# Reading a nanobody interface with YjbR

The target is the putative cytoplasmic protein YjbR, from bacteria: MFFKIGGKIFMLSSELRGVPFINLKSDPQKSLLNQQIYPSIKPGYHMNKKHWISVYPGEEISEALLRDLINDSWNLVVDGLAKRDQKRLRPDSTVNQ

The starting nanobody: EVQLVESGGGVVQPGGSLRLSCAASGSTSSIFMTYWYRQAAGIERELIATIESNGRTHYVDSVKGRFTISRDNSENTMYLQMNSLRAEDTGLYYCAADTLRFFIVDLYWGQGTLVTVSS

The two are predicted to dock like this:
């Protein structure tokens, strides 16, 4: 299941052999640190591995941590939209020139 | 399972104000992000404002400074205060919510409330 903001994916919810996992956008440096700290955080499955992580269930993955990671992904995508909107077309201005 | 119900839409003159409400019911503790979208006739639904569970807010430029999103957690209700309304703000206004429970994520939508800004 794809979760989008401004037409861009910020989260993918899926299963691998019946086990749920979530793909999230992440800052590359934070991604590397989190992968070292948390065994259940891995490079993005079927995503750009520099900018995406996969979060699997594990004892070390609290709901609070998962919510923080989801919020970080959302904010990274939204920050890109705001910059793109300032340089390109606004969402409400593109339909009829 | 979450249900969202918008209210507060109506007809208002340019320069006027309206306050929209989005009441949530069901498994509301699973909500972690709430949104306001709007849809004008012939246009795709557009995000206008967001409030995260931690209270952080975001606005698109076209409403920034005029609209304010807020939340009352004790009532499970999100609000959109709309000031200095313009004709181009006319449309159907939707609230939406992302829910998280364990590793299961869902998105719920309200049915919308109509806002008409006309002389």
């Amino acid at each position: 299941m794809f979760f989008k903001i401004g037409g861009k994916i910020f989260m993918l919810s899926s299963e691998l052999r019946g086990v749920p996992f979530i793909n999230l956008k992440s800052d590359p440096q934070k991604s590397l640190l989190n992968q070292q700290i948390y065994p259940s955080i891995k490079p993005g499955y079927h995503m750009n591995k520099k900018h995406w992580i996969s979060v699997y269930p594990g004892e070390e993955i609290s709901e609070a941590l998962l919510r923080d990671l989801i919020n970080d992904s959302w904010n990274l995508v939204v920050d890109g939209l705001a910059k793109r909107d300032q340089k390109r077309l606004r969402p409400d201005s593109t339909v009829n020139q | 399972e979450v249900q969202l119900v918008e209210s507060g839409g109506g007809v208002v003159q340019p320069g006027g104000s309206l306050r929209l409400s989005c009441a949530a019911s069901g498994s509301t503790s699973s909500i972690f992000m709430t949104y306001w979208y709007r849809q004008a006739a012939g246009i795709e639904r557009e995000l206008i404002a967001t409030i995260e569970s931690n209270g952080r807010t975001h606005y698109v430029d076209s409403v920034k400074g005029r609209f304010t999103i807020s939340r009352d957690n004790s009532e499970n209700t999100m609000y959109l205060q709309m000031n200095s309304l313009r004709a181009e703000d006319t449309g159907l206004y939707y609230c939406a919510a992302d829910t998280l429970r364990f590793f299961i994520v869902d998105l719920y939508w309200g049915q919308g409330t109509l806002v008409t800004v006309s002389s």

The site combines a helical face, running from target Glu63 through Trp74 to Asp79, with neighbouring strands that carry target Phe3, Met11 and Ile22. All structures and effects were computed, and none was measured by experiment.

Numbering is sequential along each chain and follows no antibody scheme. Each step edited two binder residues in the best design so far, called the parent.

## 1. T50F/D98W

Binder Thr50 in CDR2 and Asp98 in CDR3 had no assignable contacts, because the starting design could not be placed reliably. Versus the parent, T50F/D98W was predicted to bind worse. The variant also lacked a dependable pose, so contacts could not explain the loss.

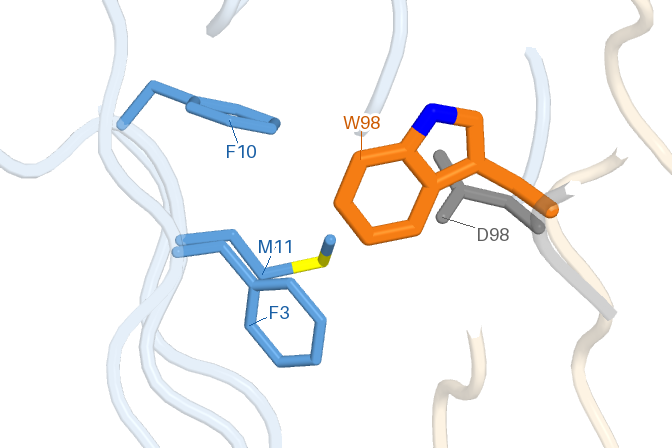
D98W near target Phe3, Phe10 and Met11, with the old side chain gray, the new one orange and target residues blue. These views use one predicted model apiece and draw its polar contacts as dashes; only those that persist from model to model count as bonds in the text.

## 2. E52N/D106K

Binder Glu52 in CDR2 and Asp106 in CDR3 likewise had no known partners. Introduced into the parent, E52N/D106K produced a large gain in predicted binding and was carried forward.

In the now well-defined complex, binder Asn52 lay against target Trp74, while Lys106 made no lasting contact. A shorter, neutral side chain may suit that aromatic surface better than a carboxylate, though either edit could have contributed.

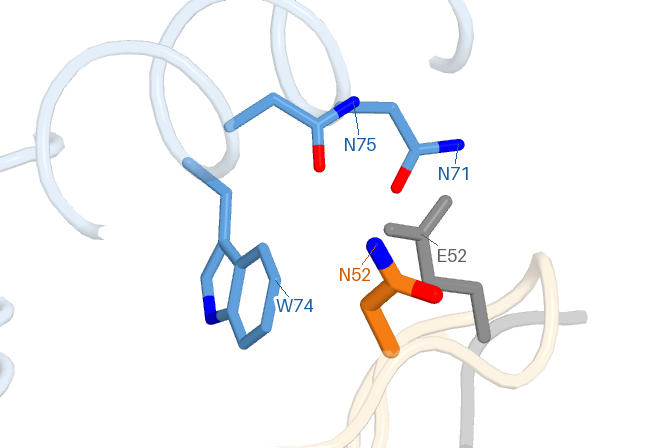
E52N with target Asn71, Trp74 and Asn75.

## 3. F32P/F103P

Binder Phe32 in CDR1 touched target Arg67, Ile70 and Asn71, while Phe103 in CDR3 covered target Pro20, Val55, Tyr56, Pro57, Ile61 and Leu66. Think of F32P/F103P as a large downgrade to predicted binding. No reliable pose remained. The prolines probably removed hydrophobic packing and may also have distorted the loops.

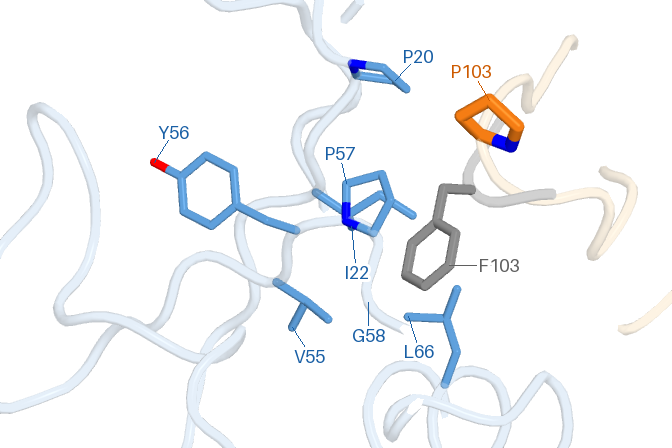
F103P laid onto the parent's pose, with target Pro20, Val55, Tyr56, Pro57 and Leu66.

## 4. N52S/L100D

Binder Asn52 contacted target Trp74, and Leu100 in CDR3 rested on target Leu66 and Ile70. For the N52S/L100D variant, the modelled interface bound far worse. Its placement became uncertain, plausibly because burying an aspartate against nonpolar side chains strips water from a charge without offering it a partner.

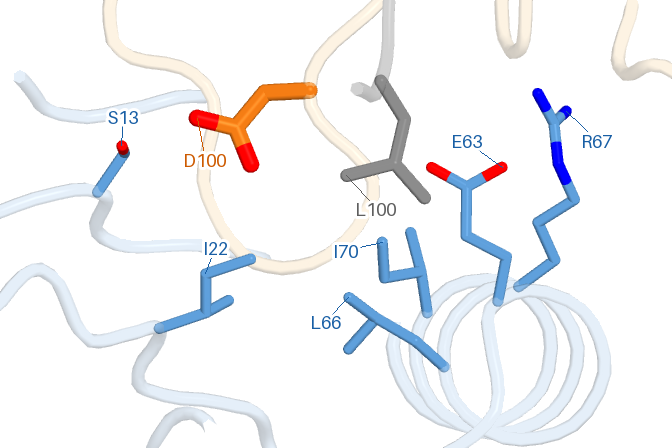
L100D laid onto the parent's pose, with target Glu63, Leu66, Arg67 and Ile70.

## 5. F102G/L107H

In CDR3, binder Phe102 made a backbone hydrogen bond to target Glu63, and Leu107 had no consistent partner. With F102G/L107H made, binding was expected to be better, and this became the parent.

Binder Gly102 kept the bond, His107 remained unengaged, and Phe103 reached target Ile22. Glycine's flexibility may have helped the loop settle.

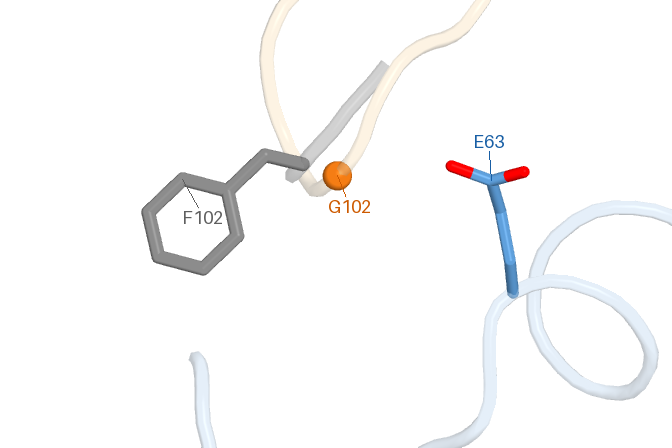
F102G with target Glu63.

## 6. N52D/G102S

Binder Asn52 sat against target Trp74, and Gly102 bonded to target Glu63. It would seem that N52D/G102S left predicted affinity far lower.

Binder Asp52 only grazed target Trp74 and Asn75, and Ser102 merely brushed target Pro20. Among other shifts, binder Phe103 lost target Ile22. A charge at 52, a stiffer CDR3 or both could have been responsible.

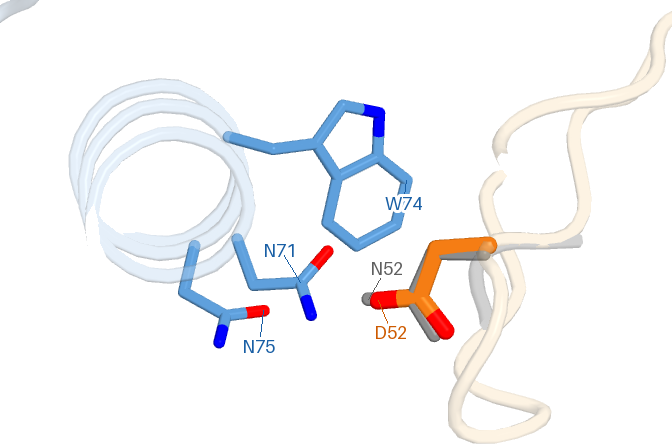
N52D with target Asn71, Trp74 and Asn75.

## 7. F32I/S53G

In this parent, binder Phe32 touched target Met11 and Ile70, and Ser53 in CDR2 hydrogen-bonded to target Asn71. Versus the parent, F32I/S53G was computed to bind better, and it was kept.

Binder Ile32 met target Arg67 and Ile70, and Gly53 made a backbone bond to target Asn71. Binder Asn52 and Asn54 gained hydrogen bonds to target Asn75 and Asn71, respectively, although Ser30 and Gly102 lost their backbone bonds. Smaller side chains may have seated CDR2 better against the helix.

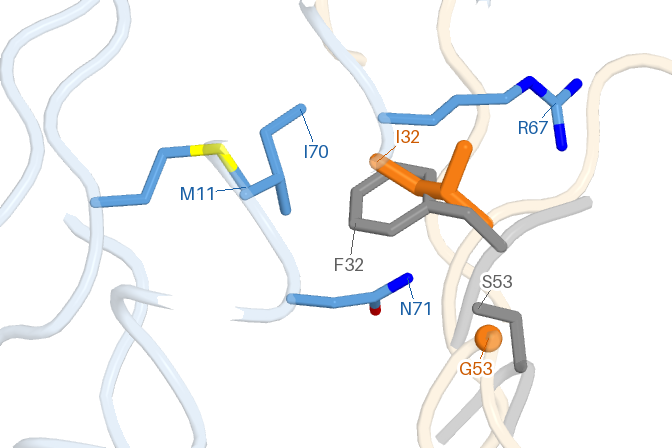
F32I/S53G with target Met11, Arg67, Ile70 and Asn71.

## 8. I32L/N52S

Binder Ile32 contacted target Arg67 and Ile70, while Asn52 touched target Trp74 and bonded to Asn75. Introduced into the parent, I32L/N52S produced a loss in predicted binding.

Both replacements kept their packing partners, but binder Ser52 lacked the hydrogen bond, and Asn54 lost its bond to target Asn71. Serine may be too short to sustain this network.

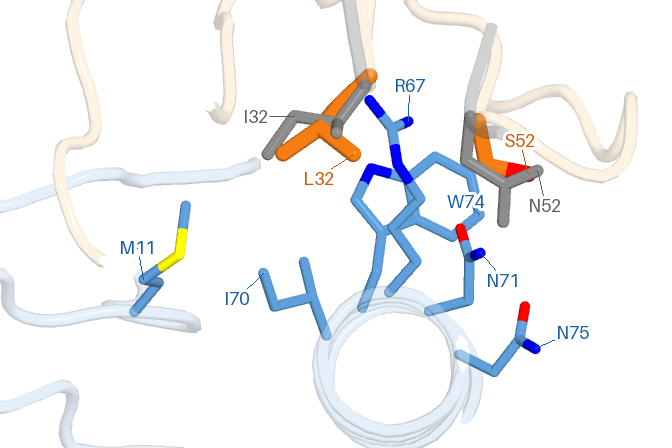
I32L/N52S with target Arg67, Ile70, Asn71, Trp74 and Asn75.

## 9. M33Y/V105I

Binder Met33 in CDR1 lay against target Phe10 and Trp74, and Val105 in CDR3 against target Phe3, Met11, Ser13 and Ile22. Think of M33Y/V105I as a large downgrade to modelled binding.

Binder Ile105 kept the same partners, and Tyr33 added target Ile70 and a hydrogen bond to Asn71. However, binder Ile32 and Thr50 lost their packing against the helix. The extra bulk probably displaced these neighbours, so new contacts alone are a poor guide.

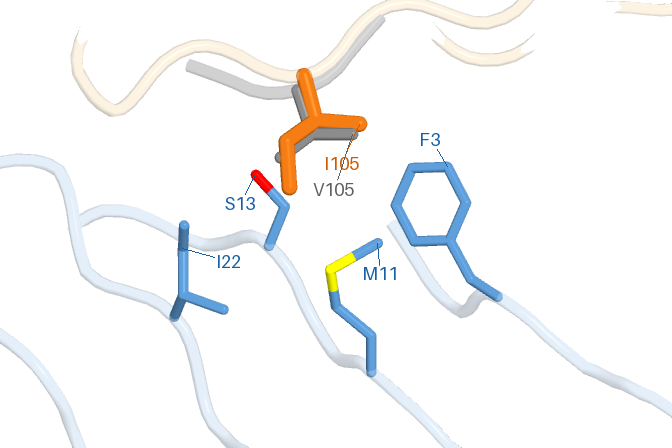
V105I with target Phe3, Met11, Ser13 and Ile22.

## 10. R56T/H107Y

Binder Arg56 in CDR2 lay along target Trp74 and Val78, hydrogen-bonded to Asn75 and formed a salt bridge with Asp79. Binder His107 skimmed target Met1 and Phe3. For the R56T/H107Y variant, the interface was predicted to bind worse.

Binder Tyr107 packed against both of those residues, but Thr56 retained only target Trp74. Losing arginine's reach and charge may have outweighed the added packing.

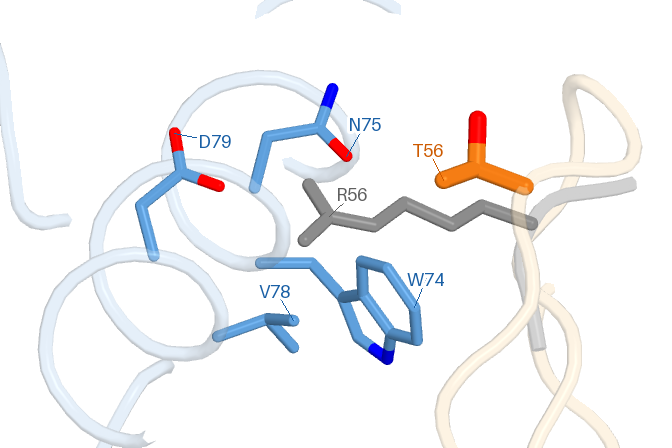
R56T with target Trp74, Asn75, Val78 and Asp79.

## 11. N52D/D98S

Binder Asn52 engaged target Trp74 and Asn75, and Asp98 rested on target Phe3. With N52D/D98S made, binding was expected to be far poorer.

Both new residues made only glancing contact, and binder Gly53 lost its bond to target Asn71. As in step 6, aspartate at 52 accompanied a large loss, suggesting that this spot disfavors negative charge.

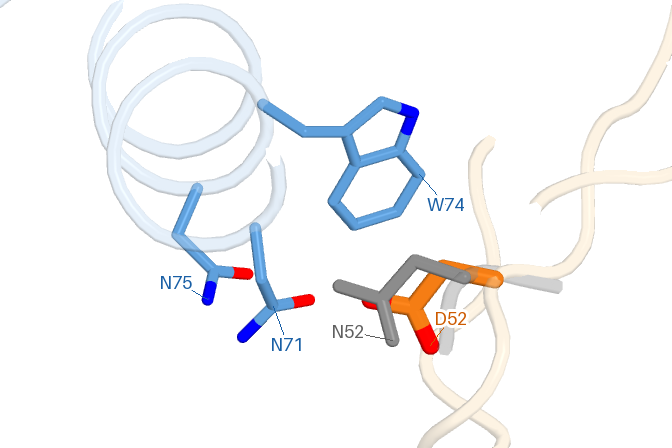
N52D beside target Asn71, Trp74 and Asn75.

## 12. N54H/R56F

Binder Asn54 in CDR2 touched and bonded to target Asn71, while Arg56 spanned target Trp74, Asn75, Val78 and Asp79. It would seem that N54H/R56F left predicted affinity about where it was, and the parent stayed.

Binder His54 added a hydrogen bond to target Asp68, while Phe56 kept only target Trp74. The new bond or aromatic packing may have offset the missing salt bridge.

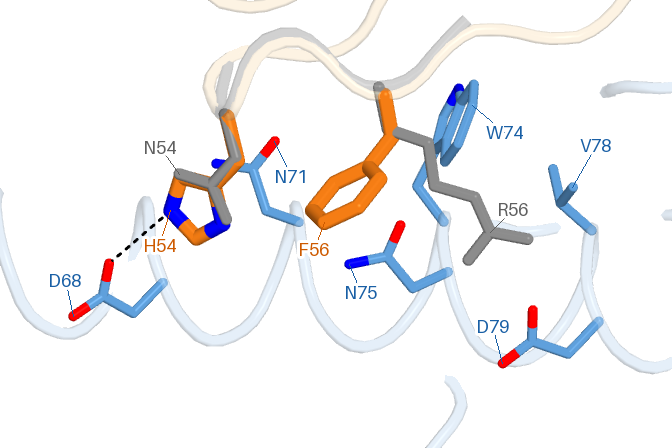
N54H/R56F with target Asp68, Asn71, Trp74, Asn75, Val78 and Asp79.

## 13. I31F/F103M

Binder Ile31 in CDR1 made a backbone bond to target Arg67, and Phe103 occupied the patch around target Val55. Versus the parent, I31F/F103M was predicted to bind about equally well and was not adopted.

Binder Phe31 kept the backbone bond. Binder Met103 traded target Ile61 and Leu66 for Phe21 and Ile22, suggesting that the patch accepts different hydrophobic shapes.

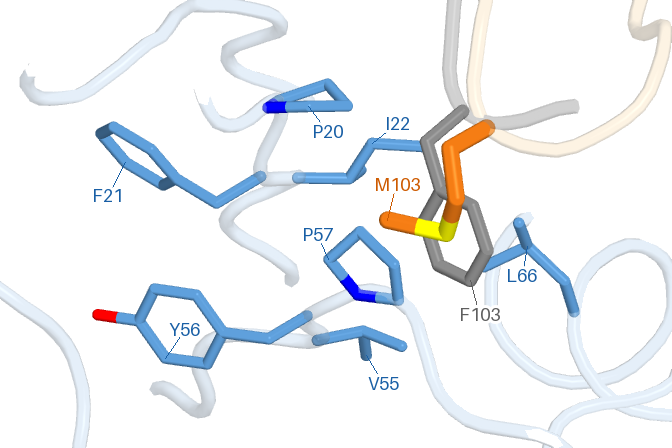
F103M with target Pro20, Phe21, Ile22, Val55 and Leu66.

## 14. I32L/H58Q

Binder Ile32 touched target Arg67 and Ile70, and His58 in CDR2 touched target Ile5, Trp74 and Val78. Introduced into the parent, I32L/H58Q produced a loss in computed binding.

Binder Leu32 kept its partners, but Gln58 held only target Trp74, so a ring may fill this space better. Yet step 8 shared I32L, and both variants lost the bond from binder Asn54 to target Asn71, making leucine a suspect too.

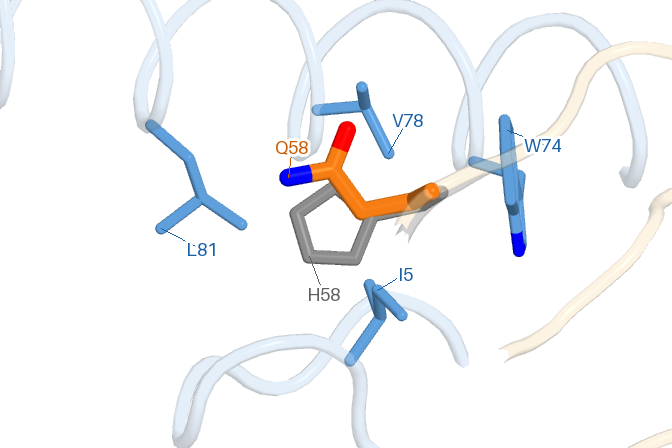
H58Q with target Ile5, Trp74, Val78 and Leu81.

## 15. M33I/F103L

Binder Met33 contacted target Phe10 and Trp74, and Phe103 covered the patch around target Val55. Think of M33I/F103L as an upgrade to predicted binding. It became the parent.

Binder Ile33 kept both aromatic partners, and Leu103 exchanged target Ile61 for Ile22. Compact branched side chains may have fitted more snugly, though the contacts changed too little to say.

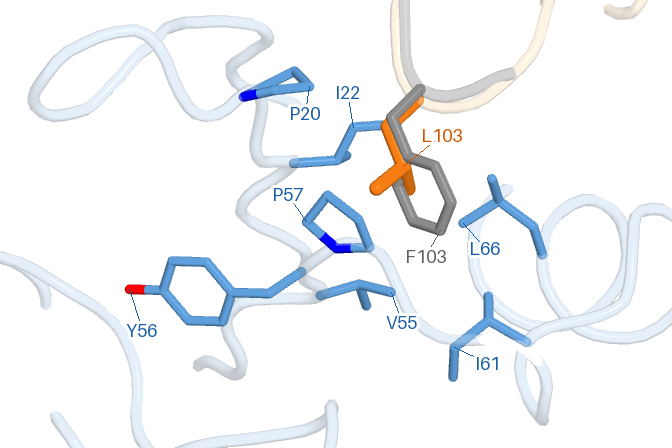
F103L with target Pro20, Ile22, Val55, Ile61 and Leu66.

## 16. H58L/V105S

Binder His58 touched target Ile5, Trp74 and Val78. Binder Val105 packed against target Phe3, Met11 and Ser13, with a backbone bond to the last. For the H58L/V105S variant, the modelled interface bound worse.

Binder Leu58 exchanged target Trp74 for Leu89, and Ser105 kept the backbone bond but no longer packed against target Ser13. New framework contacts apparently did not make up for the thinner central packing.

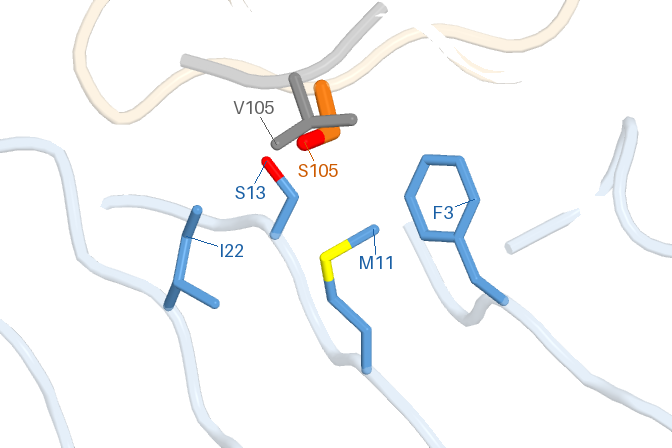
V105S with target Phe3, Met11, Ser13 and Ile22.

## 17. T34Y/D98A

Binder Thr34 in CDR1 had no regular partner, and Asp98 touched target Phe3. With T34Y/D98A made, binding was expected to be poorer.

The edited positions kept their contact pattern, but binder Ile31 lost its bond to target Arg67, and framework Leu47 lost target Ile5. The effect may have been indirect, through loop shape.

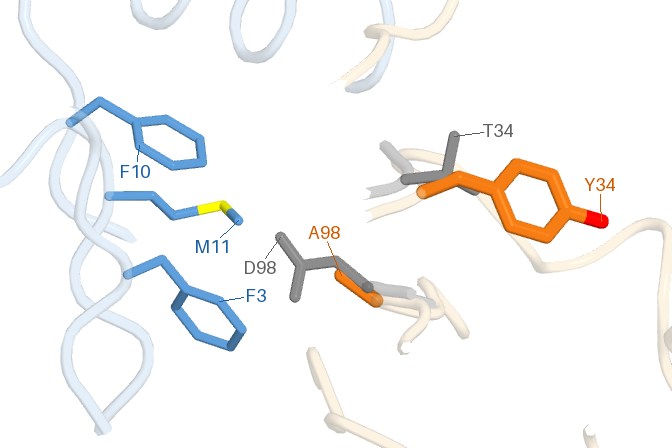
T34Y/D98A with target Phe3, Phe10 and Met11.

## 18. L103F/K106H

Binder Leu103 filled the patch around target Val55, while Lys106 scarcely reached target Phe3. It would seem that L103F/K106H left predicted affinity about where it was, so the parent was retained.

Binder Phe103 exchanged target Ile22 for Ile61, and His106 remained peripheral. This hints that M33I mattered more in step 15, although no variant isolated it.

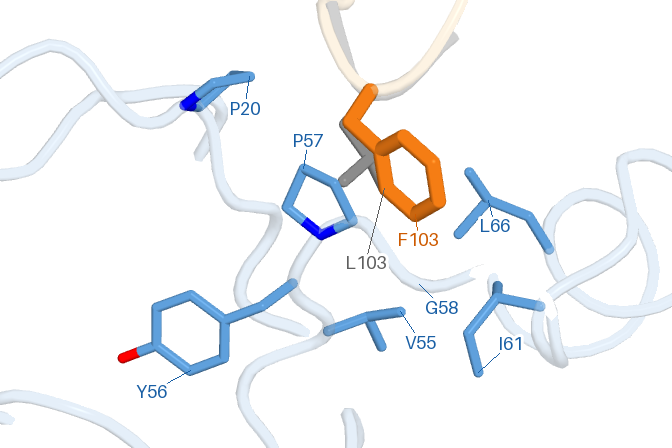
L103F with target Pro20, Val55, Tyr56, Pro57, Ile61 and Leu66.

## What this target wants from a binder

The best design came from step 15 and was predicted to bind far better than the start. It carried F32I/M33I/E52N/S53G/F102G/F103L/D106K/L107H.

Its sequence: EVQLVESGGGVVQPGGSLRLSCAASGSTSSIIITYWYRQAAGIERELIATINGNGRTHYVDSVKGRFTISRDNSENTMYLQMNSLRAEDTGLYYCAADTLRGLIVKHYWGQGTLVTVSS

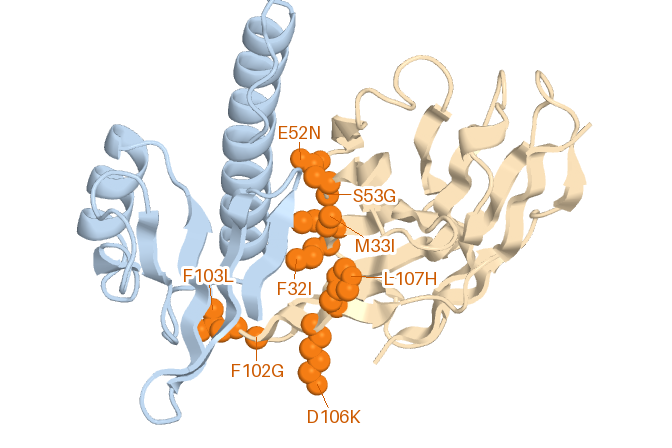
The final complex, with the target pale blue, the binder pale orange and side chains that differ from the start as orange spheres.

Because edits came in pairs, preferences at single positions remain inferences. The predictions favor a hydrophobic CDR3: leucine at 100 against target Leu66 and Ile70, valine at 105 against target Phe3 and Met11, and leucine, phenylalanine or methionine at 103 near target Val55. In CDR1, they favor isoleucine at 32 and 33, facing target Ile70 and Trp74, respectively.

Along the helix, they favor a polar CDR2, with binder Asn52, Gly53 and Asn54 bonding to target Asn71 and Asn75, and binder His58 against target Trp74. Binder Arg56 pairs with target Asp79, although histidine at 54 with phenylalanine at 56 served comparably.

The predictions argue against acidic residues at binder positions 52 and 100, prolines at 32 and 103, and added bulk at 33 and 105 together.